The target is a DivIVA domain-containing protein from Streptosporangiaceae, possibly one domain of it: MRDRHLVDDVNEPASRYAFDVVMRGYDRHLVHDLLQRVEKTLTGTANELERITPDAIRMAKLKVAFRGYHRSQVDAALLDCVRRLEKA

The starting binder is a nanobody, numbered sequentially rather than by an antibody scheme: QVQLVESGGGLVQPGGSLRLSCAASGSIESAPTVGWYRQAPGEQRESVASMWWNGATQYADSVKGRFTISRDNAKNTVALQMNSLKPEDTAVYYCHAKSYEDDEEVDYWGQGTQVTVSS

Computed backbone of the complex, before any changes:
């Protein structure tokens, strides 16, 4: 059984952060997963397996892909995510 | 596309152990997360355990210290070792994988395997 939902819904990373796709950038799927976890945590909709902490972001170890998101843009967004989680 | 098939469920006495296995028909090595959920009769499906792409694990408070999730990428399987089972663990257990296809998040679910803990 398979469920699909667009990354662009209310928890969608592109509504707050935008990234260029470049050669040798961060894996887009891992970036989306991290950002989705942040938004679910901040809105109180994350389950026990989705909740994320600032330290988990710092230790995420994003993989580099042939075509991925611009690394410095993602790094800046993740720093903003850490700040947002720490204020919560 | 990925298909997930659970096995290893059954009837066990309280305090016993079971090991669930989930075979995947496509590679789950790059999936952001894999995990296990369960649903008891009359209840909503609840999270049990997950493993991230980097090997980090998370567990529901109700199973911490008793359940262990593991992944075998060579066999393309995910396992859940369940020890010290309680009647409250009785449920259908579902294997789960989160993946992405054409920039869409996709959740894959197995059909479930019944675990019954009863004296």
């Amino acid at each position: 059984m398979r469920d699909r939902h667009l990354v662009d819904d209310v928890n969608e990373p592109a509504s707050r952060y935008a990234f260029d796709v470049v050669m040798r950038g961060y894996d887009r799927h891992l970036v989306h997963d991290l950002l989705q976890r942040v938004e679910k945590t901040l809105t109180g909709t994350a389950n026990e397996l989705e909740r994320i902490t600032p330290d988990a972001i710092r230790m995420a170890k994003l993989k580099v892909a042939f075509r991925g998101y611009h690394r410095s843009q993602v790094d800046a967004a993740l720093l903003d995510c850490v700040r947002r989680l720490e204020k919560a | 596309q990925v298909q997930l098939v659970e096995s290893g469920g059954g009837l066990v006495q309280p305090g016993g152990s079971l090991r669930l296995s989930c075979a995947a028909s496509g590679s789950i090595e790059s999936a952001p997360t894999v995990g296990w959920y369960r649903q008891a009769p009359g209840e909503q499906r609840e999270s049990v355990a997950s493993m991230w792409w980097n090997g980090a694990t998370q567990y529901a408070d109700s199973v911490k210290g008793r359940f262990t999730i593991s992944r075998d990428n060579a066999k393309n399987t995910v396992a859940l070792q369940m020890n010290s089972l309680k009647p409250e663990d009785t449920a259908v257990y579902y294997c789960h994988a989160k993946s992405y296809e054409d920039d869409e998040e996709v959740d894959y679910w197995g059909q479930g395997t019944q675990v019954t803990v009863s004296s």

The site spans the target's N-terminal strand (Met1 to Leu6), a helical face from Arg28 to Arg37, and stretches around Leu49 and Ala60. Binder CDR3 pairs with the strand and touches the helix, CDR1 meets the same helix, and CDR2 and the framework reach the remaining stretches. Every structure and binding verdict here comes from computation, with nothing measured in a laboratory. Each round mutates the incumbent, the best binder so far, initially the starting sequence.

Round 1. Binder Tyr100 packs on target Val7, His29 and His32, Glu104 pairs with target Arg4 and touches Leu6, and Val106 rests on target Arg2. What does Tyr100Gly + Glu104Gly + Val106Ile do?

Prediction: The variant is far inferior by the score and has no reliable pose. Two glycines remove contacts and probably loosen CDR3, though the three effects cannot be separated.

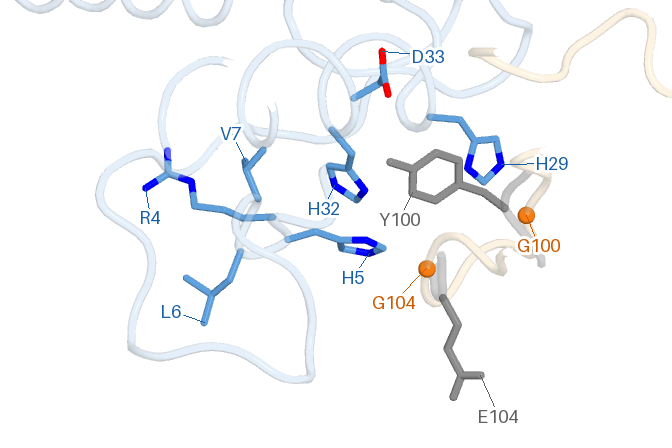
Tyr100Gly and Glu104Gly near target Arg4, Leu6, His29 and His32, with old side chains gray, new ones orange and target residues blue. Here and below, any dashes link polar atoms that lie close in one sampled model; only those that persist from model to model count as bonds in the text.

Round 2. Binder Val106 and Tyr108 both lie against target Arg2. How does Val106Asp + Tyr108Lys fare?

Prediction: By the score it is far inferior, and its placement is uncertain. Aspartate could pair with arginine, but the two charged residues may sacrifice packing, and lysine may repel target Arg2.

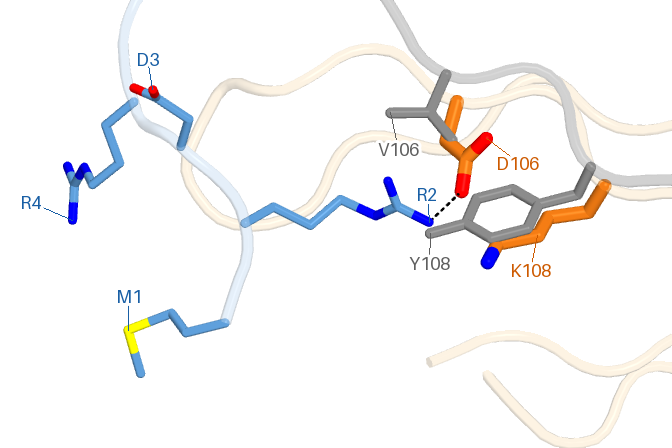
Val106Asp and Tyr108Lys beside target Met1 to Arg4.

Round 3. Binder Trp52 packs on target Arg37, Ile52 and Ala56. What follows from Trp52Asp?

Prediction: The result is inferior by the score, with no dependable pose. Aspartate is probably too short and polar to cover this partly hydrophobic patch, despite the nearby positive charge.

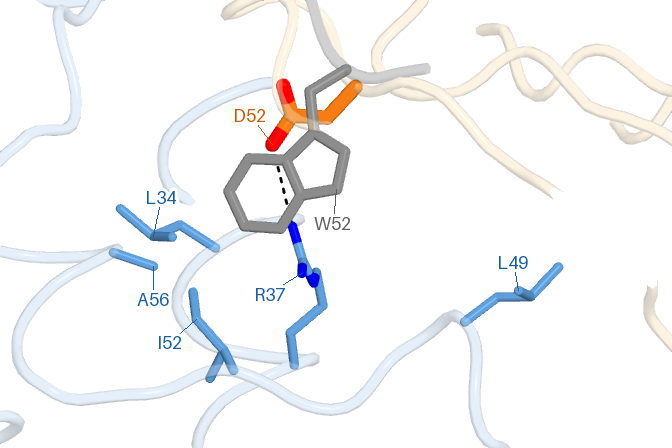
Trp52Asp with target Arg37, Ile52 and Ala56.

Round 4. Binder Gln58 hydrogen-bonds to target Arg37 and the Arg51 backbone, and packs on Leu49. How does Gln58Arg compare?

Prediction: It ranks far inferior by the score, and the model cannot place it confidently. A long, positive side chain between two target arginines plausibly brings repulsion and crowding.

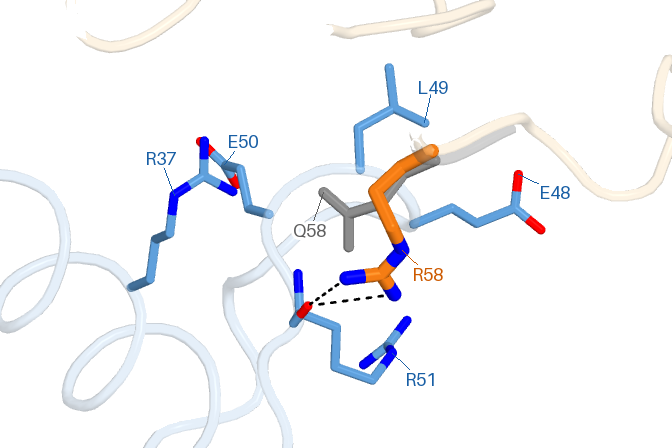
Gln58Arg with target Arg37, Leu49 and Arg51.

Round 5. Binder Pro32 touches target Leu30 and Asp33, Tyr100 sits against target Val7, His29 and His32, and Glu101 forms salt bridges with target Arg2 and Arg4. What comes of Pro32Gln + Tyr100Lys + Glu101Trp?

Prediction: This combination is far inferior by the score and yields no trustworthy complex. Losing the ring at 100 or the acid at 101 could explain it, but neither is isolated.

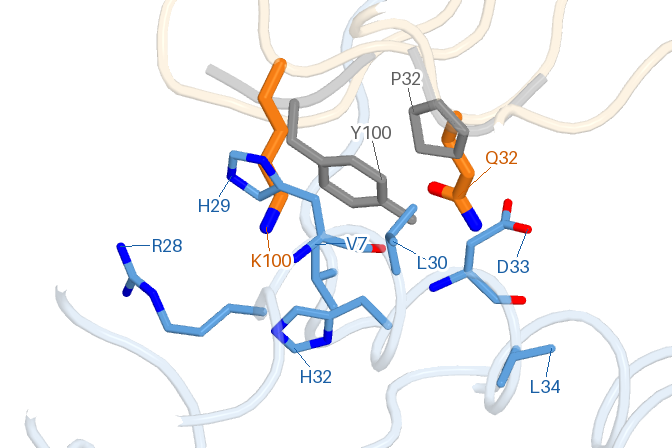
Tyr100Lys and Pro32Gln, laid onto the earlier pose, near target His29, Leu30 and Asp33.

Round 6. Binder Thr33 only grazes target Asp33 and Arg37. What is the effect of Thr33Gly?

Prediction: The mutant is far inferior by the score, without a settled pose. Such faint contacts do not explain this; glycine may make CDR1 too flexible.

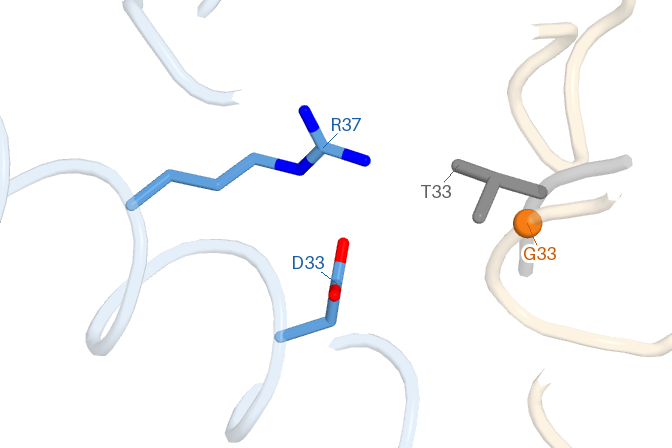
Thr33Gly beside target Asp33 and Arg37.

Round 7. Binder Lys98 forms a salt bridge with target Asp33 and a hydrogen bond with Gln36, while Tyr100 packs nearby on target Val7, His29 and His32. Where does Lys98Tyr + Tyr100Met land?

Prediction: Far inferior by the score, it has no convincing docked position. A charge pair and an aromatic ring disappear together, and either loss could matter.

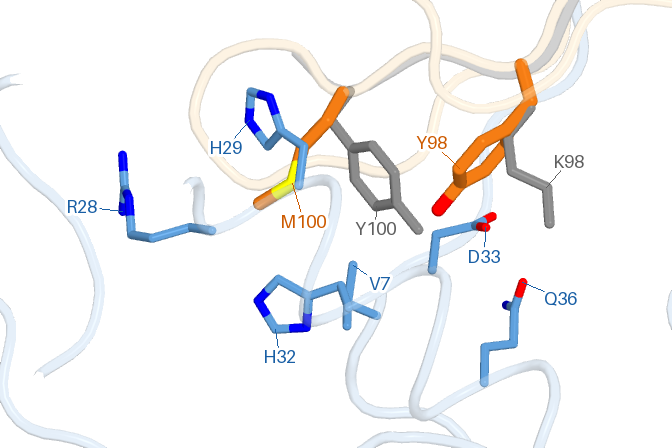
Tyr100Met and Lys98Tyr, laid onto the earlier pose, near target His29, His32, Asp33 and Gln36.

Round 8. Binder Pro32 rests on target Leu30 and Asp33. What does Pro32Val do?

Prediction: It is superior by the score and becomes the incumbent. Valine keeps both contacts, while binder Thr33 gains a hydrogen bond to target Arg37 and binder Trp52 leaves target Ala56. Releasing proline's backbone constraint may let CDR1 settle while preserving a small nonpolar contact.

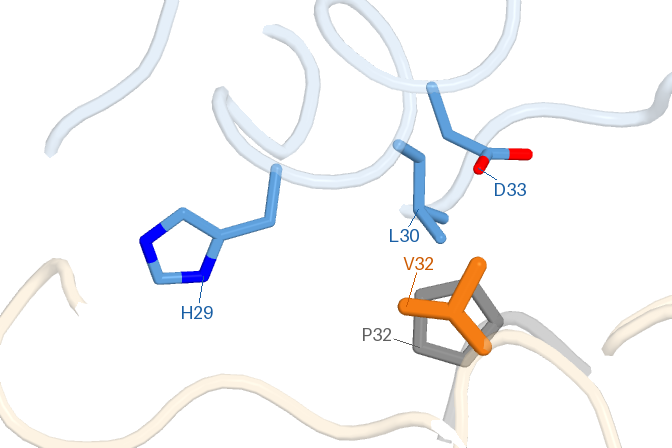
Pro32Val with target His29, Leu30 and Asp33.

Round 9. Binder Val34 makes no steady contact, Trp52 now packs on target Leu34, Arg37 and Ile52, and Glu104 meets target Arg4 and Leu6. How does Val34Met + Trp52Tyr + Glu104Val fare?

Prediction: The variant is superior by the score, so all three mutations carry forward. Binder Tyr52 packs on target Arg37 and hydrogen-bonds to it and to the Leu49 backbone, while binder Thr33 and Gln58 lose their bonds to that arginine. Val104 gives up the salt bridge but keeps target Leu6, and Met34 makes no lasting contact. The new hydroxyl and a strand-friendly valine may both help.

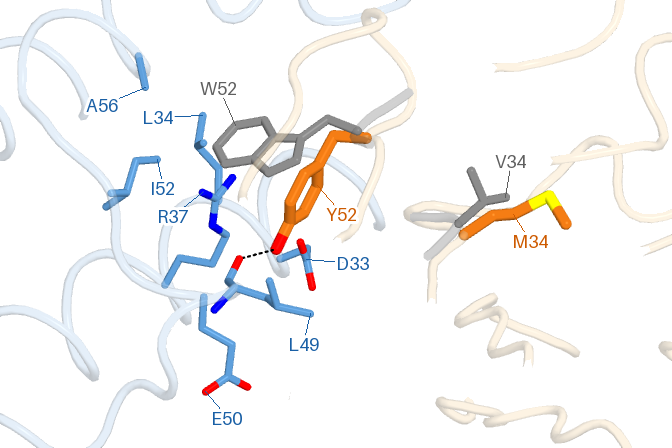
Trp52Tyr and Val34Met with target Leu34, Arg37 and Leu49.

Round 10. Binder Ser50 touches target Leu49, Tyr59 brushes target Glu48 and Leu49, and Tyr108 packs on target Arg2. What follows from Ser50Leu + Tyr59Ile + Tyr108Asn?

Prediction: The score rates it far inferior. The pose shifts, Asn108 has no steady contact, and Ile59 remains peripheral. Leu50 still touches target Leu49, but binder Tyr37 no longer does. Crowding there, or lost packing on target Arg2, may be responsible.

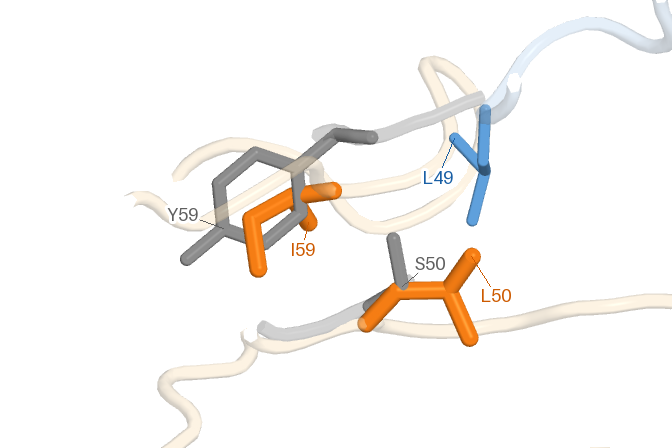
Ser50Leu and Tyr59Ile beside target Leu49.

Round 11. Binder Tyr52 bonds to target Arg37 and the Leu49 backbone, Asn54 to the target Ala60 backbone, and Asp107 to target His5 and the Asp3 backbone. What does Tyr52Lys + Asn54Asp + Asp107Tyr bring?

Prediction: It is about level by the score, and the incumbent stays. In a shifted pose, Lys52 pairs with target Asp33 and Asp54 with target Arg37, although each also approaches a like charge. Tyr107 loses steady contact. The new salt bridges may merely offset the losses.

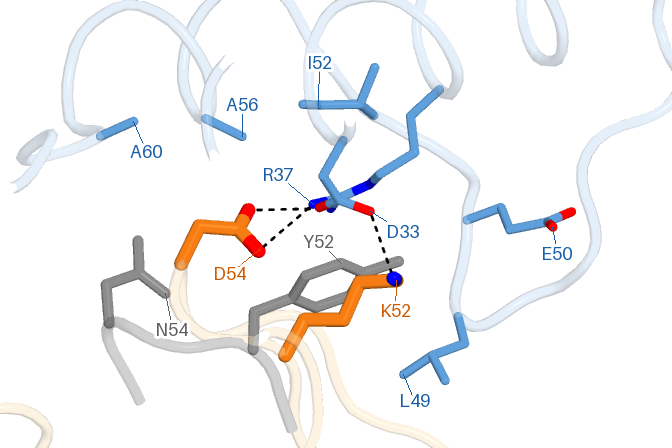
Tyr52Lys and Asn54Asp with target Asp33, Arg37 and Ala60.

Round 12. Binder Tyr52 engages target Arg37 and Leu49, and Val104 packs on target Leu6. How does Tyr52Trp + Val104Glu, restoring both starting residues, compare?

Prediction: The reversal is inferior by the score. Trp52 packs on target Leu34, Arg37 and Ile52 without tyrosine's hydrogen bonds, and Glu104 regains target Arg4 but leaves Leu6. Because binder Met34 remains, the comparison favors Tyr52 and Val104 as a pair, without dividing the credit.

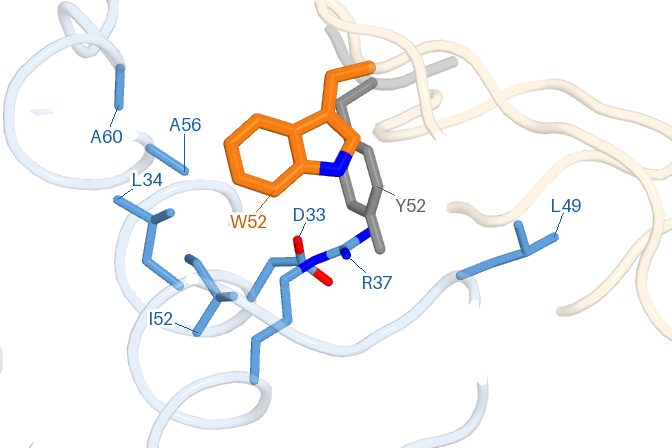
Tyr52Trp with target Leu34, Arg37, Leu49 and Ile52.

Round 13. Binder Thr33 now has no steady contact, and Trp53 packs on target Leu30 and Lys63. What comes of Thr33Val + Trp53Tyr?

Prediction: Superior by the score, this variant takes over as incumbent. Tyr53 keeps target Leu30 and hydrogen-bonds to the Ala60 backbone, while binder Asn54 gains a bond to the target Met59 backbone. Val33 makes no lasting contact, and binder Gln58 loses its bond to target Arg51. The smaller ring may seat CDR2 better, though valine could contribute through loop shape.

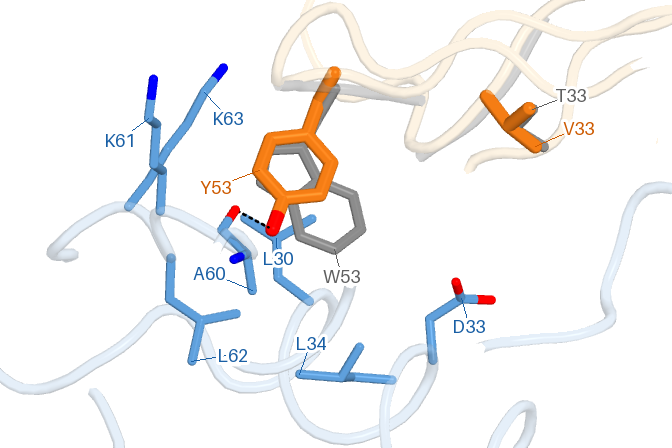
Trp53Tyr and Thr33Val with target Leu30, Ala60 and Lys63.

Round 14. Binder Tyr100 packs on target Val7, His29, His32 and Asp33, and hydrogen-bonds to that aspartate. What is the effect of Tyr100Arg?

Prediction: On its own, this mutation is far inferior by the score and leaves the pose unresolved. The site appears to favor tyrosine's flat ring and hydroxyl, which would also fit the results with glycine, lysine and methionine here.

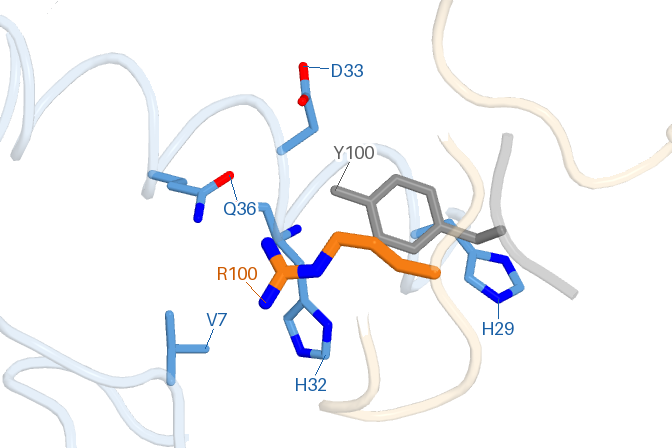
Tyr100Arg with target Val7, His29, His32 and Asp33.

Round 15. Binder Tyr59 skims target Leu49, while Glu105 packs on target His5 and pairs with its backbone. Where does Tyr59Ile + Glu105Tyr land?

Prediction: No credible pose emerges, and the design is far inferior by the score. A bulky ring at 105 may disturb the strand pairing. However, Tyr59Ile also appears in round 10, so it could be harmful itself.

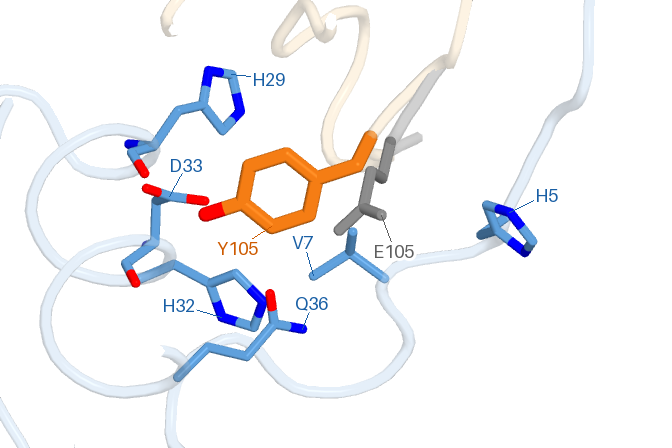
Glu105Tyr, laid onto the earlier pose, near target His5, His32 and Gln36.

Round 16. Binder Ser30 has no steady contact, Tyr52 bonds to target Arg37 and the Leu49 backbone, and Gln58 packs on target Leu49. How does Ser30Asp + Tyr52Trp + Gln58Asn fare?

Prediction: The score shows essentially a tie, so the incumbent remains. Trp52 packs on target Arg37 and Glu50 and this time bonds to the Leu49 backbone. Asn58 keeps its packing and adds a bond to the target Arg51 backbone, while Asp30 makes no stable contact. Tryptophan thus seems acceptable in this setting.

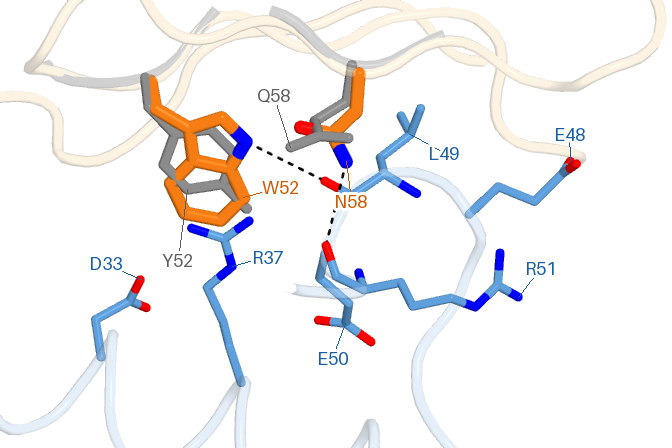
Tyr52Trp and Gln58Asn with target Arg37, Leu49, Glu50 and Arg51.

Round 17. Binder Asn54 hydrogen-bonds to the backbone of target Met59 and Ala60. What does Asn54Phe do?

Prediction: It is far inferior by the score and cannot be positioned with confidence. Phenylalanine's side chain cannot make those bonds and is probably too bulky, whereas the small, polar aspartate is tolerated within round 11's combination.

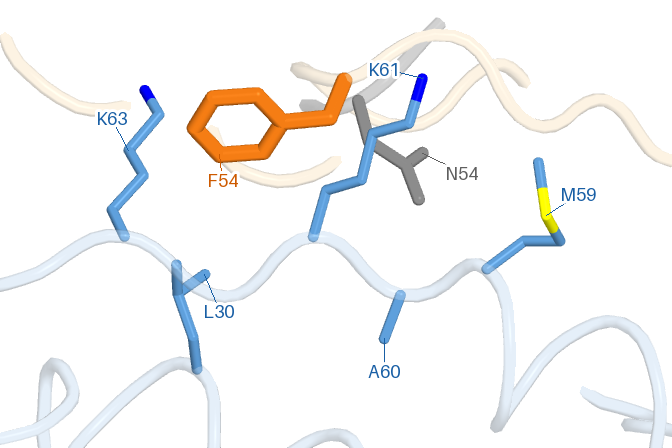
Asn54Phe, laid onto the earlier pose, near target Met59 and Ala60.

The best design overall comes from round 13 and carries Pro32Val + Thr33Val + Val34Met + Trp52Tyr + Trp53Tyr + Glu104Val. It is far superior to the start by the score, with a confident predicted interface.

Its sequence is: QVQLVESGGGLVQPGGSLRLSCAASGSIESAVVMGWYRQAPGEQRESVASMYYNGATQYADSVKGRFTISRDNAKNTVALQMNSLKPEDTAVYYCHAKSYEDDVEVDYWGQGTQVTVSS

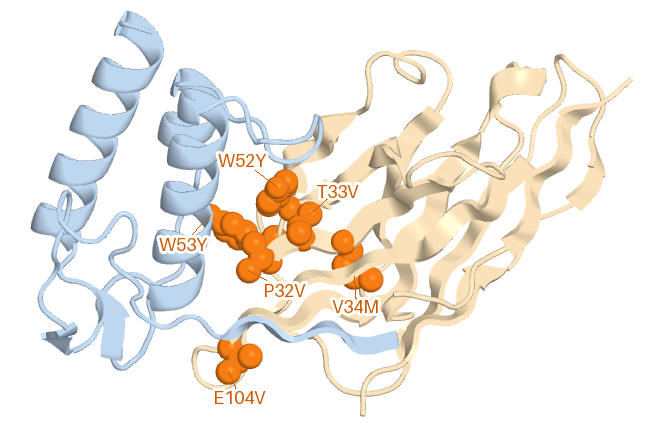
The whole final complex, with the target pale blue, the binder pale orange and side chains that differ from the start as orange spheres.

Along the target's N-terminal strand, the predictions favor a CDR3 that pairs backbone to backbone, with binder Glu101 facing target Arg2 and Arg4, and Val104, Val106 and Tyr108 supplying packing. On the helix, the clearest preference is for binder Tyr100 against target His29 and His32. Around it, binder Lys98 and Asp103 complement target Asp33 and Arg28, and a small nonpolar Val32 meets target Leu30.

In CDR2, the predictions favor a long side chain able to hydrogen-bond at 52, tyrosine at 53 alongside Val33, a small polar residue at 54, and a neutral amide at 58 beside target Leu49. Many of these preferences rest on combined mutations or modelled contacts alone. The best-supported changes to avoid, each tested singly, are glycine at binder position 33, aspartate at 52, phenylalanine at 54, and arginine at 58 or 100.